The starting design was a 75-residue minibinder that laid its third helix across a glycoside hydrolase family 104 protein from Paracoccaceae. All structures and binding effects described here are model predictions, not experimental findings.

Target sequence: MPREAILRIEGGDARARLRSLIASAEVGRAGYDAIQHGARRRPSEAPTRMTIGQIFDWVARTPGQPHAIGRYQFIPPTLRNLVRRSGLSRDTRFSPAVQDHLADLLLADAGIARFESGRLGRRDFMNNLARIWAGLPSSSGRSHYHGVAGNRATISWVSFERGMDAIYR

Starting design: DDDDDDLDDIFDLLDDIDDKEARAMFKKFIKEFGFSKSNGGDSIITFQSFMRMAYQILGFDEDFLQRLLKEFEKQ

Folding the sequences together gives this model.
């Protein structure tokens, strides 16, 4: 029987708590300094001590391996897109606050404002989140990326629903 | 109605993928997510999903990902 990740629903507001749920599914206890397990050639410094420029330099120097990085497991094309949209420079440190800000842009893309105003249903919002994060299940009960490079959801749909209830009661 | 050249161009790029299983998975992903230029306010979600799947299937081939991104940005 596969074991589910332990959800940690922590934070002072709903969005912080939702980020905590997502992080639990994506990286567990590794947190803001998480690097994808398959990355054989790791950076010499922890992600939170690197600049955005240094992260992209690492990606360029280490082709042919996965590069998902940080609390929300940003892959290089996503990180590039978010940095461009946020106006952050290459000199910006990849701090917890920066990582949280970039995650909030992805939450906006998933329709969090429409969800919180009642104009997007919870099931549809959860499916949007599952399209962004491979660790989250879709309403089918599986990750959208199931079977691709060994990906699978780390929590059940029921656990995901219960976590959402705890956040958005 | 069904004259979306964006999908044809993307499918043509997918023919460059030598791995038949990977190609089939990527085509299934595109159909599952309903990739469409009429995906207005959800286009950012489609971009993130498309790039994550391409990234995972294609073994982190940056040059091919850039070609896919350019084609995606045409809509």

Near one end of that helix, binder I44 and I45 rested against target D109, with I45 also reaching A110, R131 and I132. In the middle, binder M51 covered target P77, while R52 lay between target I75 and Y145. Farther along, binder Y55 and the loop residue F60 met the target loop spanning Q65 to H67, and E62 of the fourth helix formed a salt bridge with target R80. Each mutant was compared with the parent sequence, meaning the best design up to that point.

Once S49H+M51L was introduced, the predicted interaction with the target was greatly strengthened. Binder S49 had only grazed target R131 and Y145, whereas H49 lay against both, reached H144 and hydrogen-bonded to Y145. L51 kept methionine's contact with target P77. The larger, polar ring at 49 probably filled unused space, although the replacements were not tested separately. This mutant became the parent sequence.

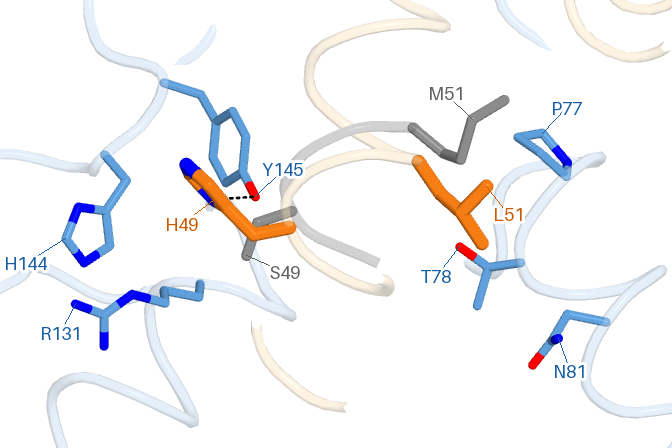
S49H+M51L near target P77, R131, H144 and Y145, with old side chains in gray, new ones in orange and target residues in blue. Dashes in these pictures mark polar contacts in a single prediction; the text counts only contacts that most of the models share.

Following Q48S+Y55Q, modelled binding was sharply reduced, and the mutant could not be placed reliably. In the parent, binder Q48 hydrogen-bonded to target N81 and D109, and Y55 bonded to the backbone of target H67 while covering I75, P76 and P77. Serine has less reach, and glutamine lacks a broad ring to lay over those nonpolar residues.

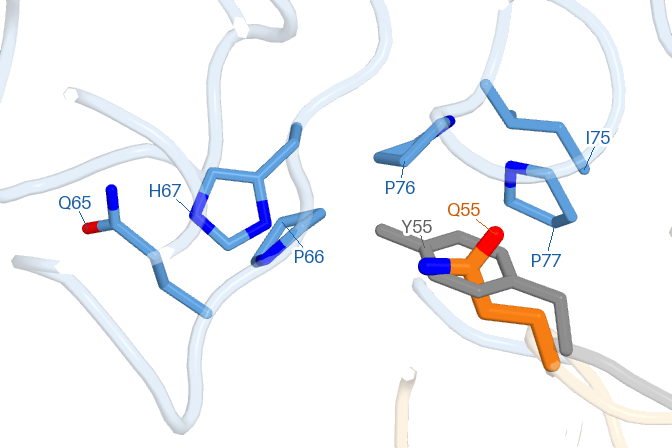
Y55Q beside target H67, I75, P76 and P77.

Our model estimated that I44V+F60L diminished binding. Binder I44 had touched target D109, and F60 had rested on target Q65, P66 and A149. Neither smaller side chain kept a steady contact, and a new one between binder I57 and target V148 apparently did not compensate.

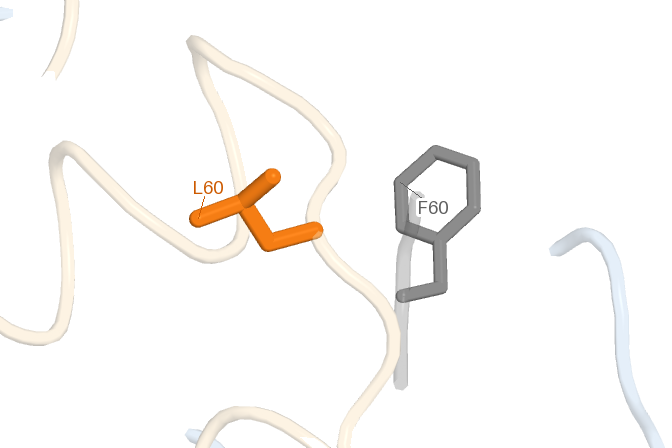
F60L, with the old binder laid onto the new pose and no target residue near enough to draw.

With Q56P+F60Y in place, the predicted interaction stayed about as in the parent sequence, which was retained. Binder position 56 traded a hydrogen bond to target N151 for nonpolar contact with V148 and A149. Y60 stayed on target Q65 and P66 and touched G64 instead of A149, so gains and losses may have balanced.

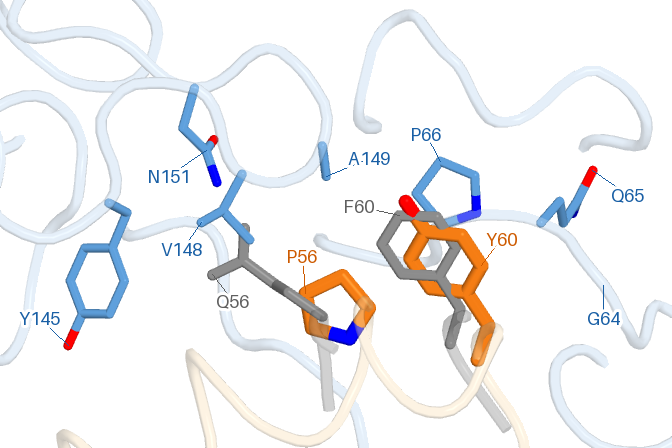
Q56P+F60Y among target G64, Q65, P66, V148, A149 and N151.

Following L51W+Q66L, predicted binding fell steeply, and no dependable pose emerged. Binder L51 had sat against target P77, while binder Q66 only brushed target P77, R80 and R84. Tryptophan may have been too bulky for the space over the proline, though the leucine at 66 could also have contributed.

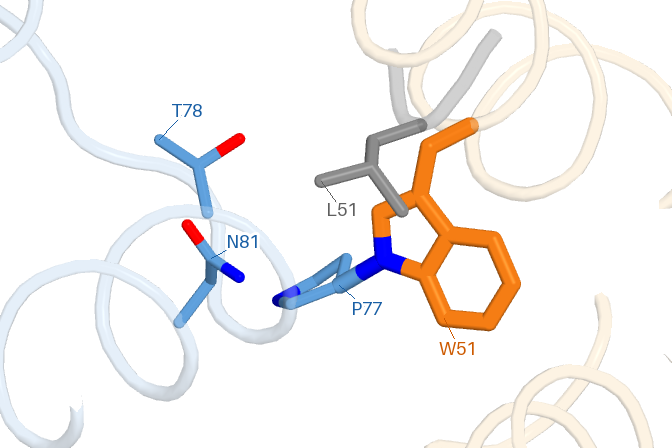
L51W near target P77, T78 and N81.

Our model estimated that I45L+Q48N severely diminished binding, leaving the mutant's placement uncertain. Binder I45 had fitted against target N128, R131 and I132, and Q48 had bonded to target N81 and D109. Both replacements were chemically conservative, but leucine branches differently and asparagine is shorter, which suggested that shape mattered here.

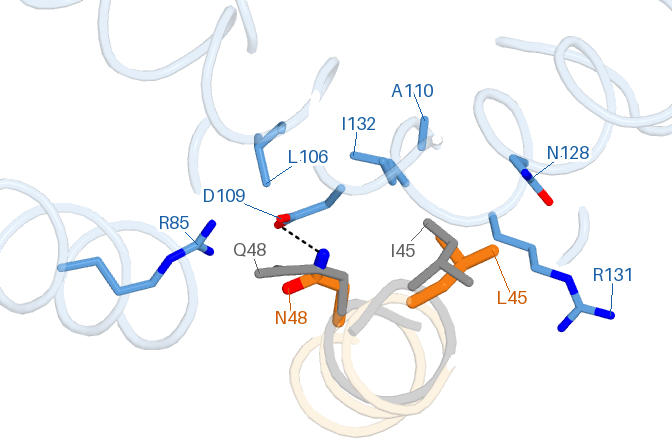
I45L+Q48N near target L106, D109, N128, R131 and I132.

Once I45K+F60Q was made, the computed interaction was badly undermined, with no trustworthy pose. Both binder positions had offered hydrophobic surface, I45 to the patch around target I132 and F60 to target P66 and its neighbors. Polar side chains plausibly covered these patches poorly, and lysine would also have brought a positive charge near target R131.

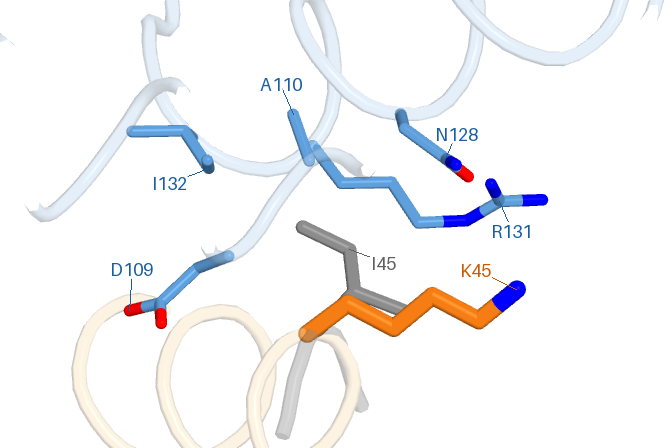
I45K near target D109, A110, N128, R131 and I132.

Following F60L+Q66A, expected binding was greatly reduced, and the model found no convincing arrangement. The binder again gave up the ring that met target Q65, P66 and A149. Binder Q66 had made only glancing contacts, so these did not explain why the drop exceeded that of I44V+F60L.

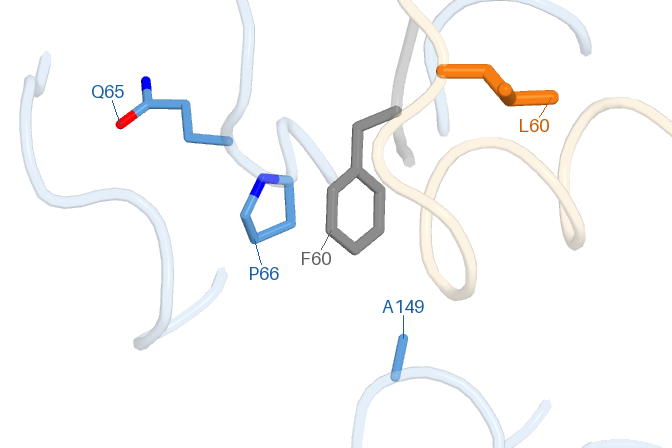
F60L near target Q65, P66 and A149, with the mutant laid onto the earlier design's pose.

Our model estimated that Y55A+F60H strongly diminished binding, again without a reliable pose. Alanine at binder position 55 could supply neither the hydrogen bond to target H67 nor the cover for I75, P76 and P77. Histidine kept a ring at 60, but a smaller and more polar one than the phenylalanine that had met target P66.

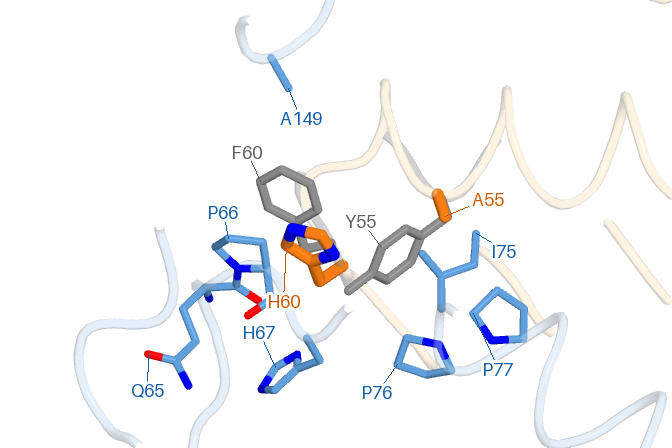
Y55A+F60H beside target Q65, P66, H67, I75, P76, P77 and A149.

Once H49F+M53A+Q56E+E62V was introduced, the predicted interaction was heavily weakened, and the binder's position became uncertain. In the parent, binder H49 hydrogen-bonded to target Y145, M53 leaned on that same tyrosine, Q56 bonded to target N151, and E62 paired with target R80. The mutant altered all these side chains together, so none could be singled out.

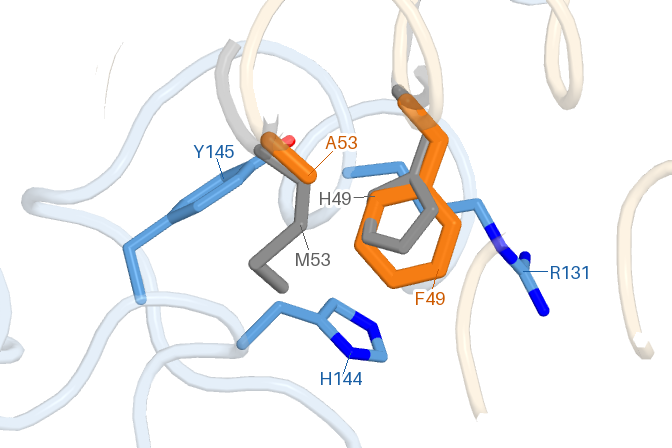
H49F+M53A near target R131, H144 and Y145.

Following I45L+F47I+Q48F+F60Y, modelled binding was reduced. Binder L45 gained target D109 and A110 but left R131, and I47 lost phenylalanine's faint touch on target N81. F48 lay against target T78, N81 and L106 without glutamine's hydrogen bonds, while Y60 exchanged target A149 for G64. Binder Y55 also slipped off target P77, and a new salt bridge from binder E73 to target R84 was evidently not enough to offset the changes.

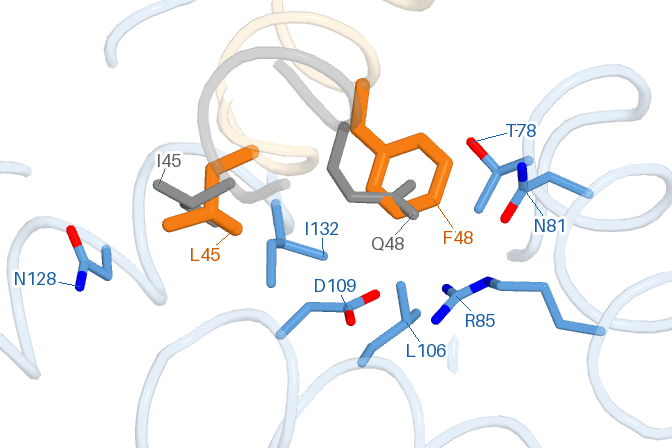
I45L+Q48F among target T78, N81, L106, D109, N128 and I132.

Our model estimated that F26L+S38K boosted binding, and this mutant became the parent sequence. Neither binder position, one in the second helix and one in a loop, touched the target steadily before or after. Binder Q56 gained contact with target A149, perhaps through a small adjustment of the fold, but the contacts offered no clear explanation.

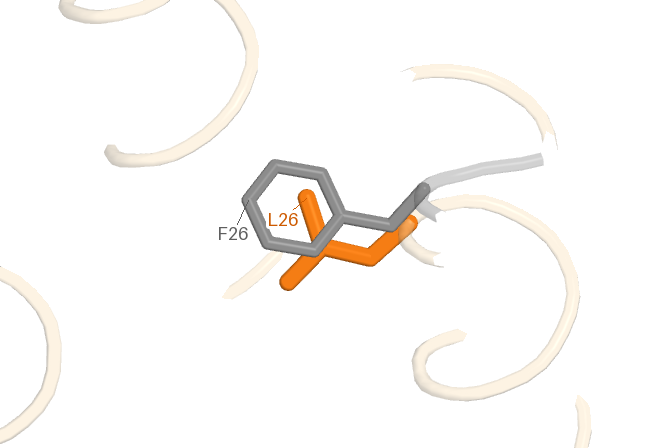
F26L, with no target residue close enough to be drawn.

With D42N+Q48T in place, the computed interaction was roughly preserved, and the parent sequence was kept. Binder D42 had only skimmed target R114 and N128, and N42 made no lasting contact. T48 gave up the hydrogen bonds to target N81 and D109 and touched I132 instead, while binder H49 lost its bond to target Y145 and its contact with H144. The glutamine's bonds thus appeared dispensable, at least when nonpolar contact replaced them.

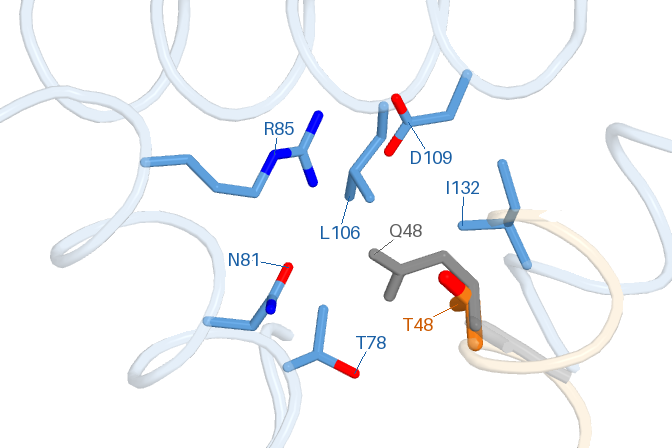
Q48T near target T78, N81, L106, D109 and I132.

Following D42E+L65F, predicted binding was reduced. Binder E42 remained at the fringe of target R114, and F65 met target P77 as leucine had. Elsewhere, binder H49 lost its bond to target Y145, F60 left target A149, and E62 left target P76. The bulkier ring may have nudged the binder out of its fit.

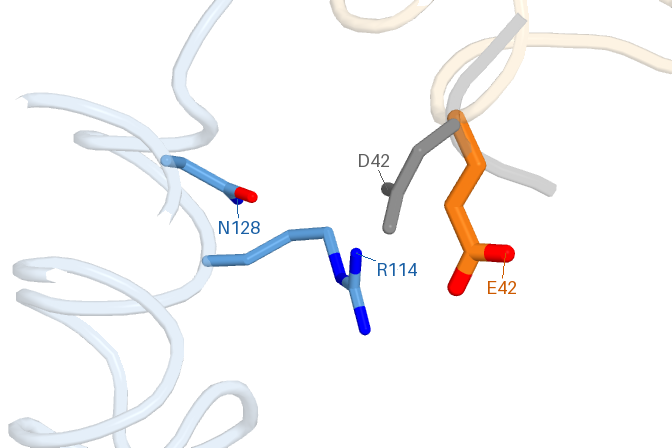
D42E near target R114 and N128.

Our model estimated that Q48L+R52L boosted binding, making this mutant the parent sequence. Binder L48 dropped the polar bonds, stayed against target L106 and D109, and added I132. L52 kept arginine's contacts with target I75 and Y145 but lost its hydrogen bond to the I132 backbone. A better hydrophobic fit was a plausible cause, though neither replacement was tested alone.

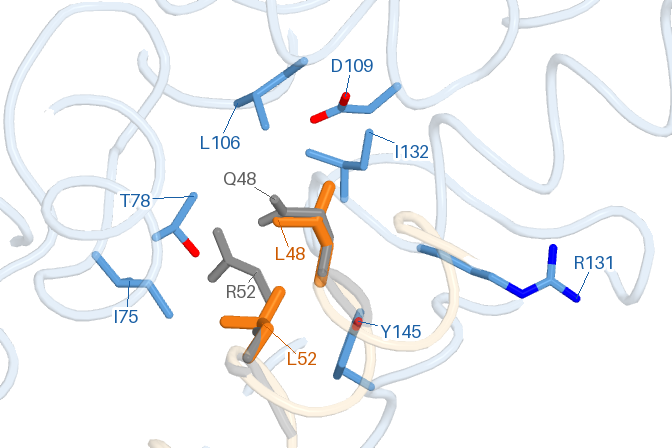
Q48L+R52L among target I75, L106, D109, I132 and Y145.

Once I44L+L51I was made, the predicted interaction was severely undermined. Binder position 44 lost its contact with target D109, position 51 lost target P77, and Q56 came away from target A149. Leucine and isoleucine are isomers, so the position of the branch, rather than size or hydrophobicity, probably decided whether these side chains reached the target.

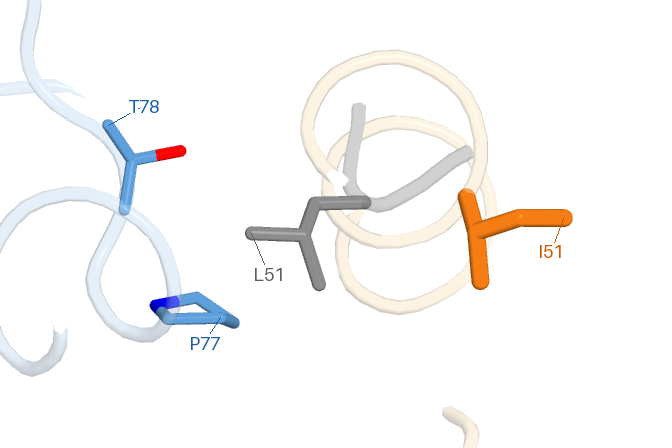
L51I near target P77 and T78.

Following F47M+L52R+M53L+F60Y, modelled binding was enhanced, and these replacements were carried forward. The restored binder R52 regained its bond to the backbone of target I132. L53 kept target Y145 but left V148, Y60 kept target Q65 and P66 but left A149, and M47 stayed marginal at target N81. Binder Y55 gained hydrogen bonds to target Q36 and the A68 backbone, while L48 shifted from target L106 and I132 to T78, and I45 left target N128. The added bonds may have outweighed the lost packing, but no single replacement could be credited.

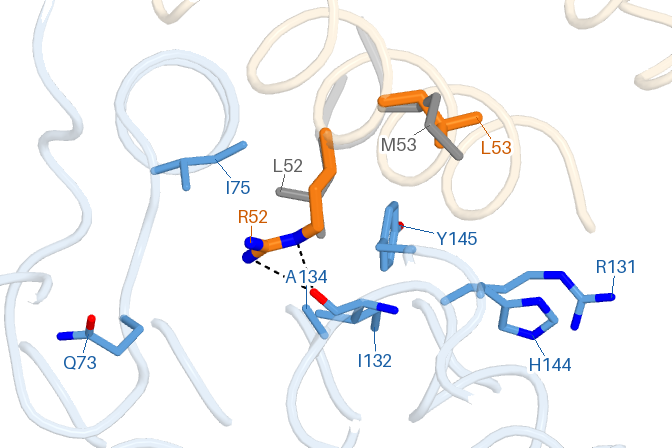
L52R+M53L near target I75, I132, H144 and Y145.

That mutant was the best design overall, with a confidently modelled interface and far better predicted binding than the start. It carried F26L+S38K+F47M+Q48L+S49H+M51L+M53L+F60Y.

Final design: DDDDDDLDDIFDLLDDIDDKEARAMLKKFIKEFGFSKKNGGDSIITMLHFLRLAYQILGYDEDFLQRLLKEFEKQ

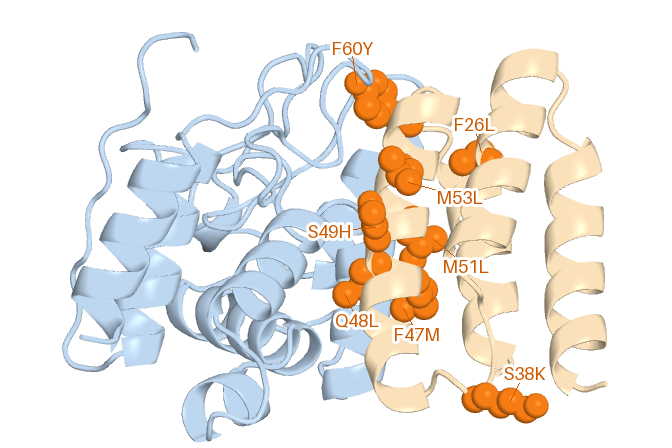
The final complex, with the target in pale blue, the binder in pale orange and side chains that differ from the start as orange spheres.

Taken together, the predictions favored a third helix with closely fitted hydrophobic side chains and well-placed polar groups, although every lesson came from combined replacements. They favored isoleucine at binder positions 44 and 45, against target D109 and the R131/I132 patch, leucine at 48, and leucine at 51 over target P77. Target Y145 was best served by binder H49, R52 and L53, with the arginine also bonding to the target I132 backbone. The target's Q65 to A68 loop and nearby I75 and P76 suited tyrosine at binder position 55 and phenylalanine or tyrosine at 60. From the fourth helix, binder L65 added cover for target P77, while E62 and E73 paired with target R80 and R84.

The predictions argued against mutants that removed the large rings at binder positions 55 or 60, put a positive charge at 45, or crowded target P77 with aromatic residues at 51 or 65. They also disfavored serine, asparagine or phenylalanine at binder position 48, and treating leucine and isoleucine as interchangeable at 44, 45 or 51.